Client: My target is a winged helix-turn-helix domain-containing protein from Pseudomonas, possibly just one domain of it. Where does my 125-residue nanobody sit on it?

Target: MDSTNQNINTCSTQSASIRSWLEAGKTITAGEALKQFSCFRLAARINDLRAEGMQISSRQIAVTNAQGKKVRVAEYELAKKVSA

Starting nanobody: QVQLVESGGGSVQAGGSLRLSCAASGNYSSLLYMGWFRQGPGKEREGVASITLGDGSTYYTDSVKGRFTISQDNAKNTIYLQMNSLKPEDTAMYFCAGLGVDEDYPGGGNLLEYWGRGTQVTVSS

Folding the sequences together gives this model.
Amino acid sequence: MDSTNQNINTCSTQSASIRSWLEAGKTITAGEALKQFSCFRLAARINDLRAEGMQISSRQIAVTNAQGKKVRVAEYELAKKVSA
Amino acid sequence: QVQLVESGGGSVQAGGSLRLSCAASGNYSSLLYMGWFRQGPGKEREGVASITLGDGSTYYTDSVKGRFTISQDNAKNTIYLQMNSLKPEDTAMYFCAGLGVDEDYPGGGNLLEYWGRGTQVTVSS
Repeated sequence: MDSTNQNINTCSTQSASIRSWLEAGKTITAGEALKQFSCFRLAARINDLRAEGMQISSRQIAVTNAQGKKVRVAEYELAKKVSA
Repeated sequence: QVQLVESGGGSVQAGGSLRLSCAASGNYSSLLYMGWFRQGPGKEREGVASITLGDGSTYYTDSVKGRFTISQDNAKNTIYLQMNSLKPEDTAMYFCAGLGVDEDYPGGGNLLEYWGRGTQVTVSS
């Protein structure tokens, strides 16, 4: 139990929201998870979903930090079906 | 490491205004996102507002839109929450939060979360 008590976005609630988002064909980064679901631990939620059997791929994208420099963060999406 | 310290809380009559500040110290350049969360009596903590430090884009929960404004001053490593037209329902402990890159694993996609200790806002009718 985290020390914040009664958070409105529990691990399972956040995972369910992120699952629905990904199943709708959308991609997600930590910034979007924060804005949409108040989720601070996107990577942990992605790991939980992978353990439940979701095929989630990731890539690095550039975002800008507070100093104006580009840094890389993960962007997640459902793995695309490979075709011949 | 980053440390977050809130200030500006207090008691105010309904309809009044307060401005919260959150000063970040330590490795501020590692932060990508900051925001405010609140927890009222008997309620779960909820997100209030957030800001992307690199481009200044903002998000607000519906119950505060038009009344609250989040802003940043990167020269002072500080974000603010201007709270206008306060209602008794805004009574809560307000927490500053941040997400930053993990310098031990840059590019790994995992971000570190930081929380302040909170500042109390009480709005009386």

Consultant: The site spans a helix and loop bearing target L34, K35, S38, F40 and R41, and a strand-and-loop stretch from V63 to A74. Numbering is sequential along each chain rather than an antibody scheme. Every structure and outcome here is computed, not measured. Each round changes the best design so far, the parent.

Client: Would E113D make the nanobody worse or better at binding?

Consultant: Better, by prediction, so it is kept. Both acids at this CDR3 position lie against target F40 and form a salt bridge with R41, while binder Y33 loses contact with target A30. The shorter aspartate may fit more neatly, but the contacts don't explain the gain.

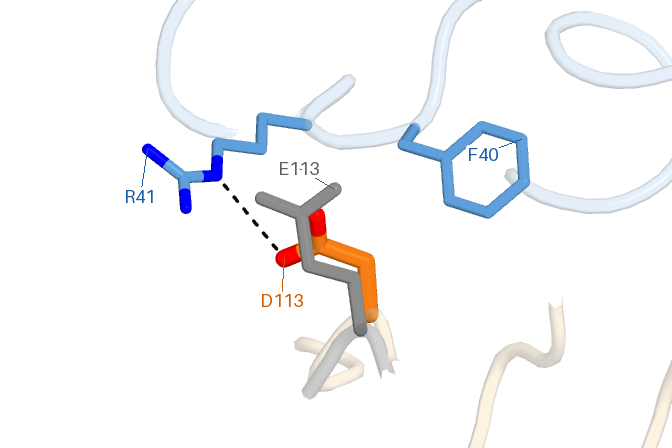
E113D beside target F40 and R41, with the old side chain gray, the new one orange and target residues blue. Each close-up shows one of several predicted models, with close polar atoms joined by dashes; the text counts only contacts that most of the models share.

Client: Relative to the parent, is L111G tighter or looser?

Consultant: Far looser in the model, so it is dropped. The CDR3 leucine rests on target A30, whereas glycine only grazes R41. The pose shifts, and binder G109 loses its backbone hydrogen bond to target A74. Leucine's bulk probably helps seat this loop.

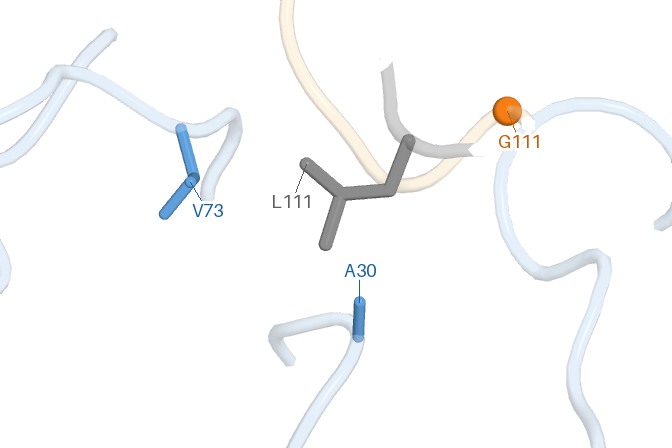
L111G with target A30 and V73.

Client: Is the S50W version a better binder than the parent?

Consultant: No, they are predicted to be on par, and serine stays. Either CDR2 residue touches target L34, so the large ring finds no additional partner.

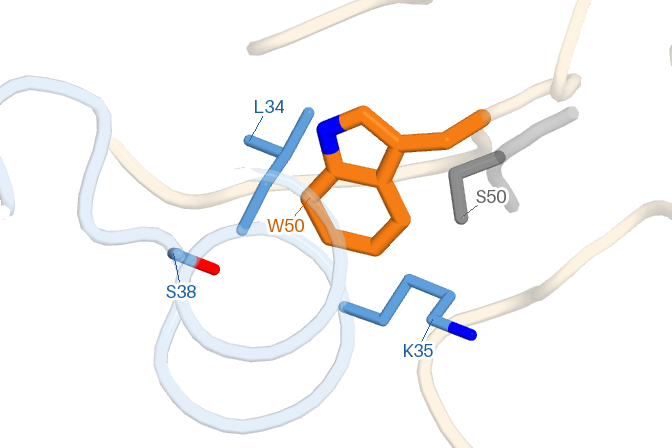
S50W near target L34, K35 and S38.

Client: How does L31M bind compared with the parent?

Consultant: About as well, as modelled, so it isn't adopted. The CDR1 leucine only brushes target N65 and A66. With methionine there is a hydrogen bond to A66, but it joins the two backbones and makes no direct use of the new side chain.

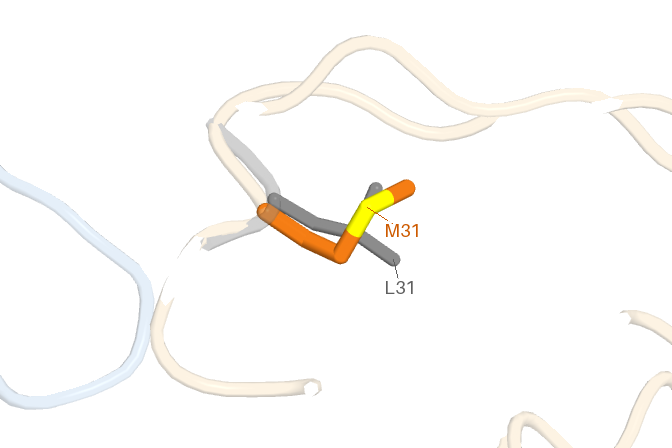
L31M on the binder.

Client: Does S50Y reduce affinity?

Consultant: No, it raises predicted affinity and joins the parent. Tyrosine keeps the contact with target L34 and reaches S38, both touching it and hydrogen bonding to it, although binder F37 loses those two partners. Since tryptophan brings no gain, the likely advantage is a hydroxyl held at the right distance, rather than size alone.

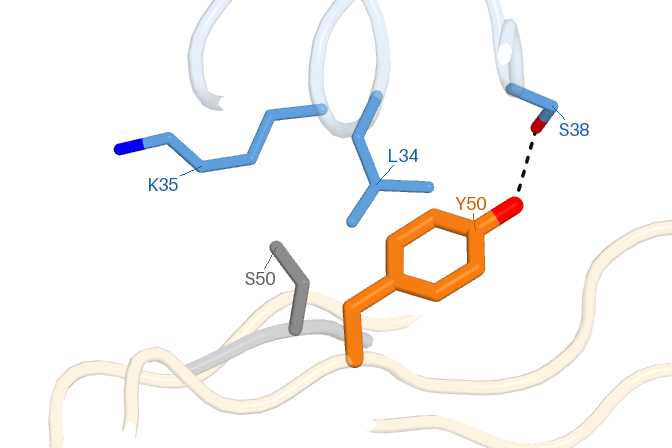
S50Y beside target L34, K35 and S38.

Client: Take Y33F, Y50S and G54S together: does binding drop?

Consultant: Yes, predicted binding drops, and the parent stands. In CDR1, phenylalanine preserves the contacts with target G31 and L34, and in CDR2, S54 settles against target T64. Binder S50, however, cannot reach target S38. Undoing the previous round's gain is the likeliest cause.

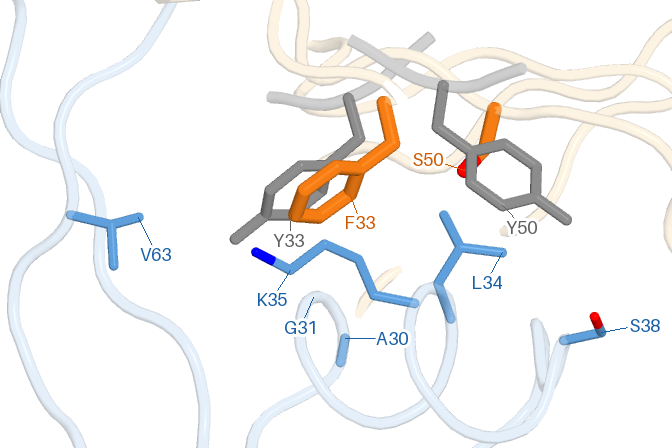
Y33F and Y50S with target G31, L34, K35 and S38.

Client: Would G98A make binding worse or better?

Consultant: Neither, by prediction, so glycine remains. Both CDR3 residues only skim target F40, and the added methyl gains no real contact.

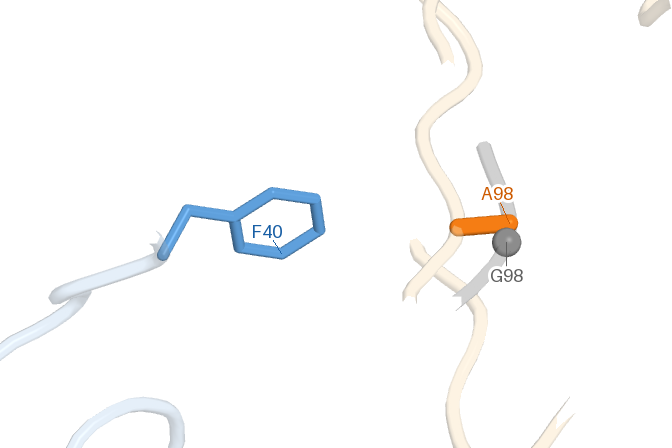
G98A near target F40.

Client: Is the variant with Y33P, Y50M and L53D tighter or looser?

Consultant: Far looser, as computed, and it is discarded. In the parent, these positions cover target G31, L34, S38 and A66. The variant cannot be placed reliably, so its contacts are unknown. Proline could distort CDR1, methionine lacks the hydroxyl, and aspartate puts charge at a nonpolar contact, but their effects can't be separated.

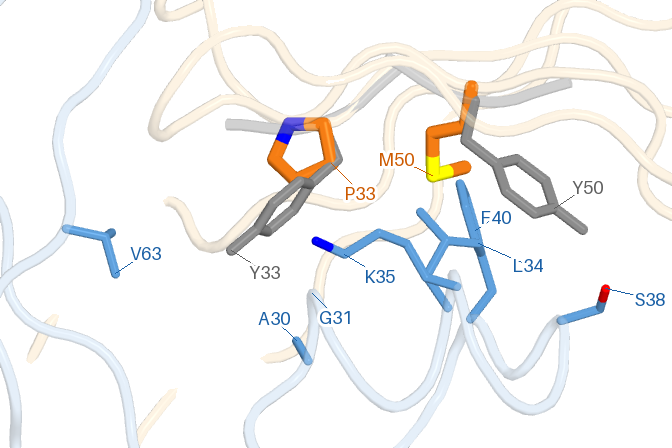
Y50M and Y33P laid onto the parent's pose, near target G31, L34, S38 and F40.

Client: Do S29G, G54S and N110V make a better binder?

Consultant: Yes, the prediction is better, and all three carry forward. In CDR1, G29 keeps the backbone hydrogen bond to target N65 and adds backbone pairing with A66 and Q67, perhaps because glycine bends more freely. Binder S54 meets target T64, while CDR3's V110 gives up asparagine's contacts with target A43 and Y76.

Elsewhere, binder L31 pairs with the backbone of target A66, and binder E103 forms a salt bridge with target K69. Contacts from binder L32, G109 and L111 to target V71, A74 and A30, respectively, are lost. No single change can take the credit.

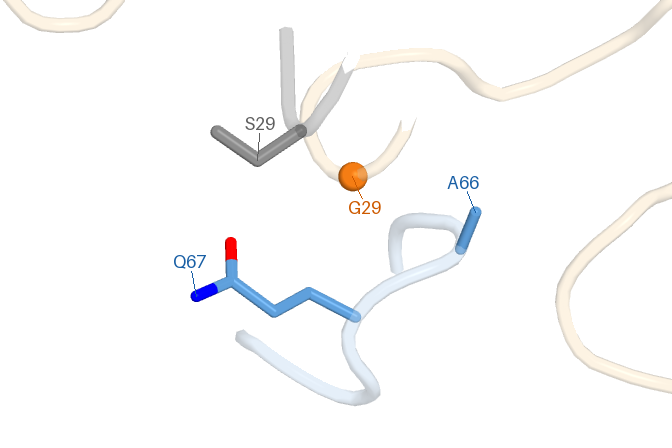
S29G beside target A66 and Q67.

Client: Describe how the Y50S, Y105G and D113E variant binds.

Consultant: More weakly than the parent in the model, so none is kept. Binder position 50 again loses target S38, position 113 retains target F40 and R41, and position 105 in CDR3 has no stable partner either way. Reversing two earlier gains plausibly accounts for the decline.

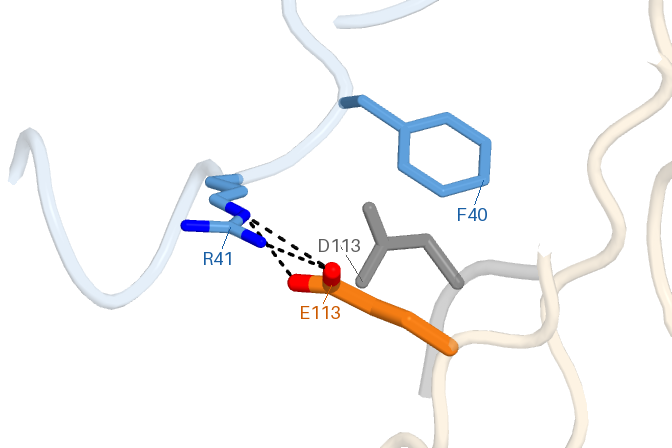
D113E with target F40 and R41.

Client: Do L32F, G98H and L111F reduce affinity?

Consultant: Yes, predicted affinity falls sharply, and the parent stays. Its L32 in CDR1 nestles against target V63 and N65, its G98 borders target F40, and its L111 now only grazes target A30 and V73. Three larger residues may crowd the interface, but there is no dependable pose to confirm that.

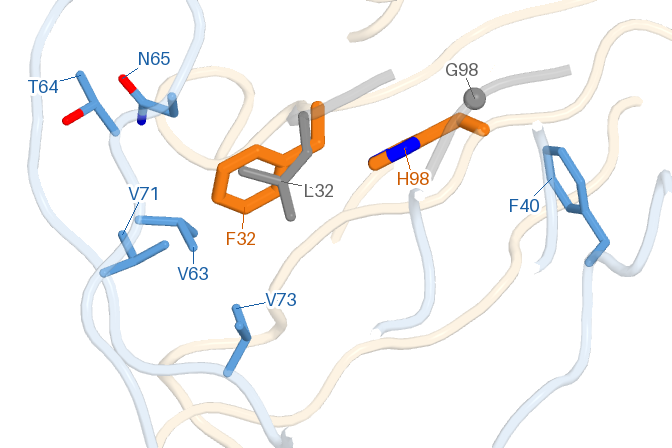
L32F and G98H with target F40, V63, N65 and V73.

Client: Judge L99F: does binding drop?

Consultant: No, it is expected to hold steady, leaving the parent as it is. The CDR3 leucine contacts target F40, and phenylalanine reaches L34 too. Binder E44 and L111 pick up target Q6 and A30, but binder A97 loses target F40, so the gains and loss may cancel.

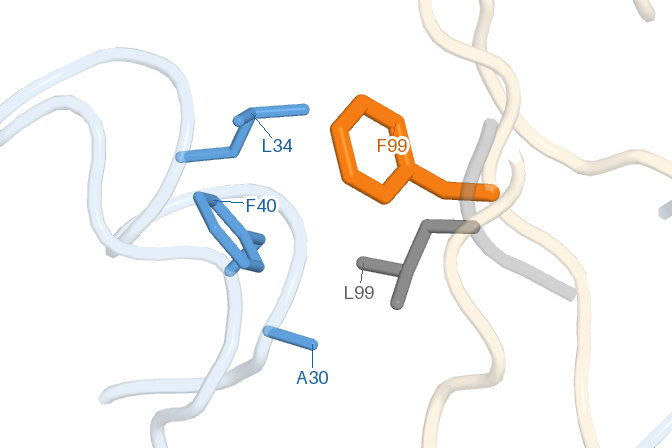
L99F among target A30, L34 and F40.

Client: Would G29V, Y50R and A97V make binding worse or better?

Consultant: Far worse, by prediction, so they are dropped. Binder V29 loses the hydrogen bonds to target N65, A66 and Q67, and its neighbours Y28 and L31 also let go of A66. Binder R50 still bonds to target S38, and V97 in CDR3 still touches target F40. Despite some new contacts elsewhere, a disturbed CDR1 is a plausible cause, though it isn't isolated.

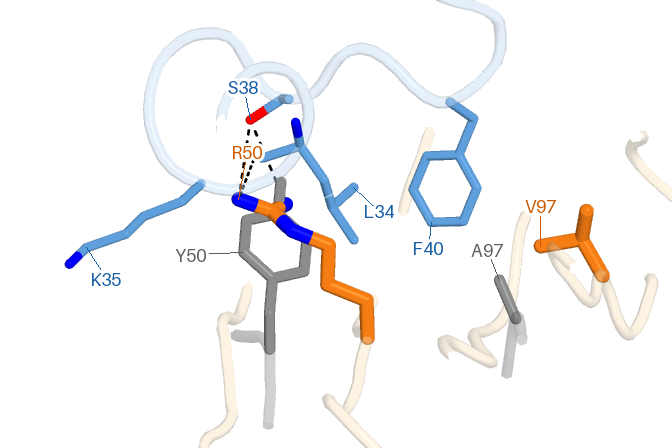
Y50R and A97V with target L34, K35, S38 and F40.

Client: Is the S54T, G98D and E103V variant tighter or looser?

Consultant: Much looser in the model, and it is set aside. The nanobody sits differently, with T54 moving from target T64 to N65 and A66. Binder V103 loses the salt bridge to target K69, and binder D98 finds no lasting partner. A charge near the nonpolar target F40 may be costly, but the altered pose blurs the cause.

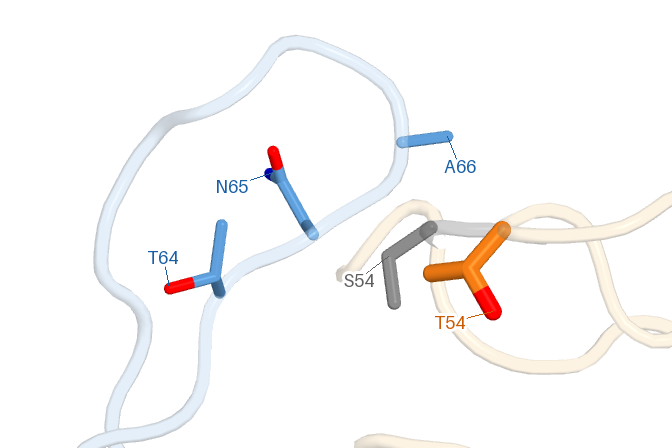
S54T beside target T64, N65 and A66.

Client: Is the version with Y33P, S54W and Y59L a better binder?

Consultant: No, it is predicted to be far poorer, and the parent stands. There, Y33 lies on target G31 and L34, S54 on target T64, and CDR2's Y59 on target K35, also bonding to its backbone. No trustworthy pose emerges for the variant. Proline is again a suspect, but never appears alone.

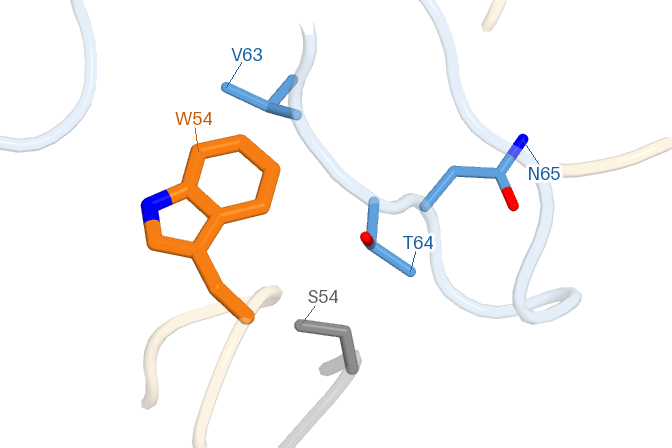
S54W laid onto the parent's pose, near target V63, T64 and N65.

Client: How does the L32Y, L99I and G109L variant compare?

Consultant: It is expected to bind far more weakly, so it isn't kept. In the parent these positions meet target V63 and N65, F40, and the backbone of R72, respectively. Three parts of the interface change at once, and the variant's placement is too uncertain to say which suffers.

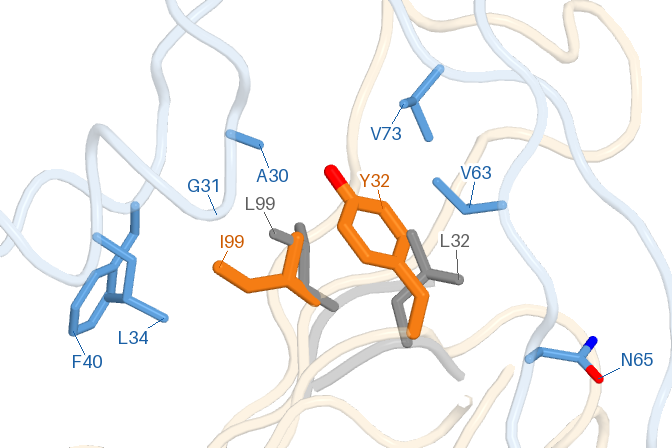
L32Y and L99I with target L34, F40, V63 and N65.

Client: Do Y33G, G108L and G109N reduce affinity?

Consultant: Yes, greatly, as computed, and all are discarded. Binder G33 loses target G31 and L34, and binder Y50 loses target S38, suggesting that one tyrosine helps position the other. In CDR3, L108 still only skims target Q60, while N109 bonds to the backbone of target R72 and touches R72 and V73, apparently without compensating.

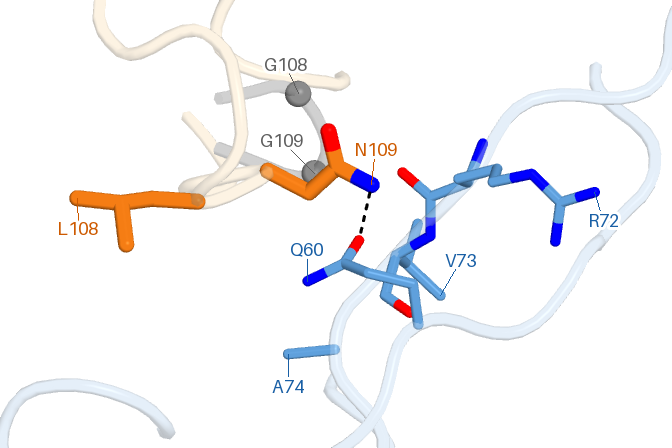
G109N and G108L near target Q60, R72, V73 and A74.

Client: Judge L32Y alone: does binding drop?

Consultant: Yes, predicted binding drops steeply, so leucine stays. Tyrosine keeps target V63 and N65 and even adds V73, so lost contacts aren't the explanation. The ring may fit poorly or bury its hydroxyl unfavorably. This change could account for much of the decline in the earlier round containing it.

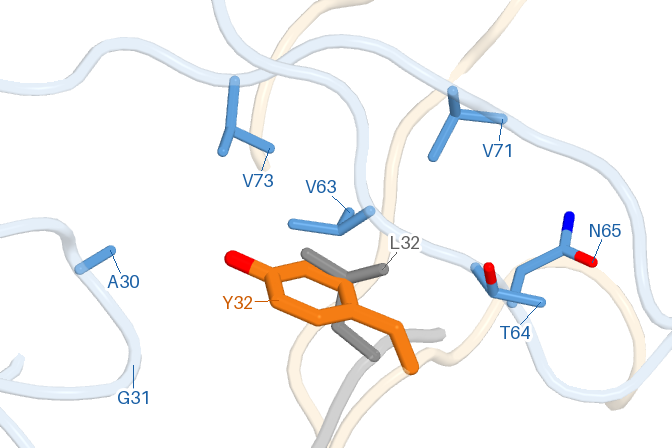
L32Y among target V63, N65, V71 and V73.

Client: Would S30D, Y59T and L99F make binding worse or better?

Consultant: Better, by prediction, and all three are kept. In CDR1, serine only brushes target N65, whereas D30 hydrogen bonds to target Q67. Binder T59 still touches target K35 but loses the bond to its backbone, while binder Y33 and T52 gain contacts with that lysine. Binder F99 spans target L34 and F40, and binder E103 trades target K69 for the backbone of R72. L99F alone is neutral, so the gain presumably involves the other changes or their combination.

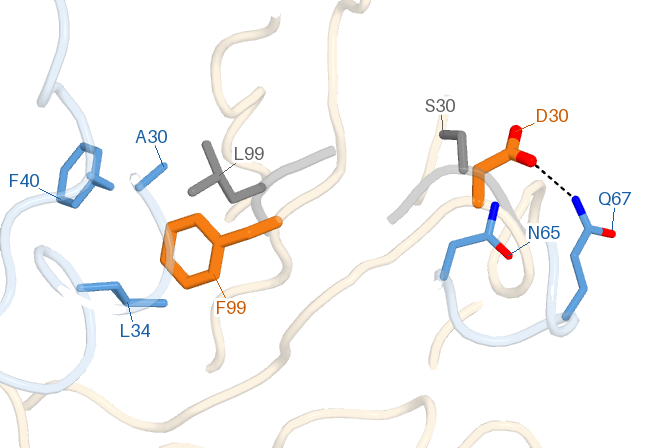
L99F and S30D with target L34, F40, N65 and Q67.

Client: Which design is best overall?

Consultant: The one carrying S29G, S30D, S50Y, G54S, Y59T, L99F, N110V and E113D. It is predicted to bind far better than the start, with a confidently modelled interface.

Final nanobody: QVQLVESGGGSVQAGGSLRLSCAASGNYGDLLYMGWFRQGPGKEREGVAYITLSDGSTTYTDSVKGRFTISQDNAKNTIYLQMNSLKPEDTAMYFCAGFGVDEDYPGGGVLLDYWGRGTQVTVSS

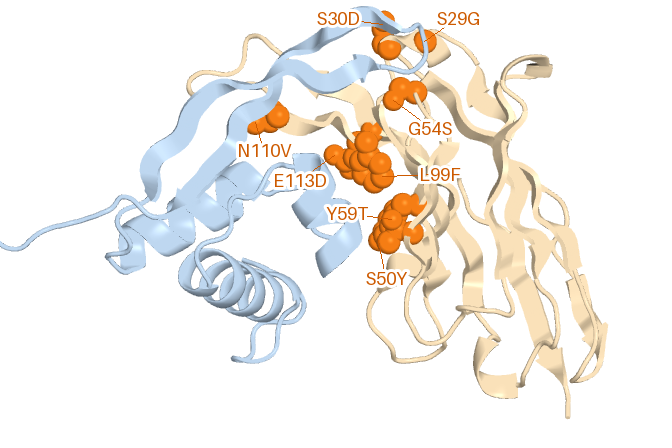
The final complex, with the target pale blue, the binder pale orange and side chains that differ from the start as orange spheres.

Client: What does this target want from a binder?

Consultant: The predictions favor nonpolar cover for target F40, supplied by binder F37, F99, L111 and W115, with leucine also serving at 99. Beside it, binder position 113 pairs with target R41, and aspartate is preferred over glutamate. Along the target's helix, they favor binder Y33 against G31 and L34, and a tyrosine at 50 that can hydrogen bond to target S38.

At the target's N65 to Q67 stretch, they favor backbone pairing with CDR1. The best design has a flexible G29, a hydrogen-bonding D30 and a compact, nonpolar L32 there, although the support for G29 and D30 comes only from combined changes.

The clearest things to avoid in the binder are tyrosine at 32 and glycine at 111. Proline or glycine at 33, valine at 29, and bulky or charged residues at 98 also look unfavorable, with less certainty because each comes with other changes.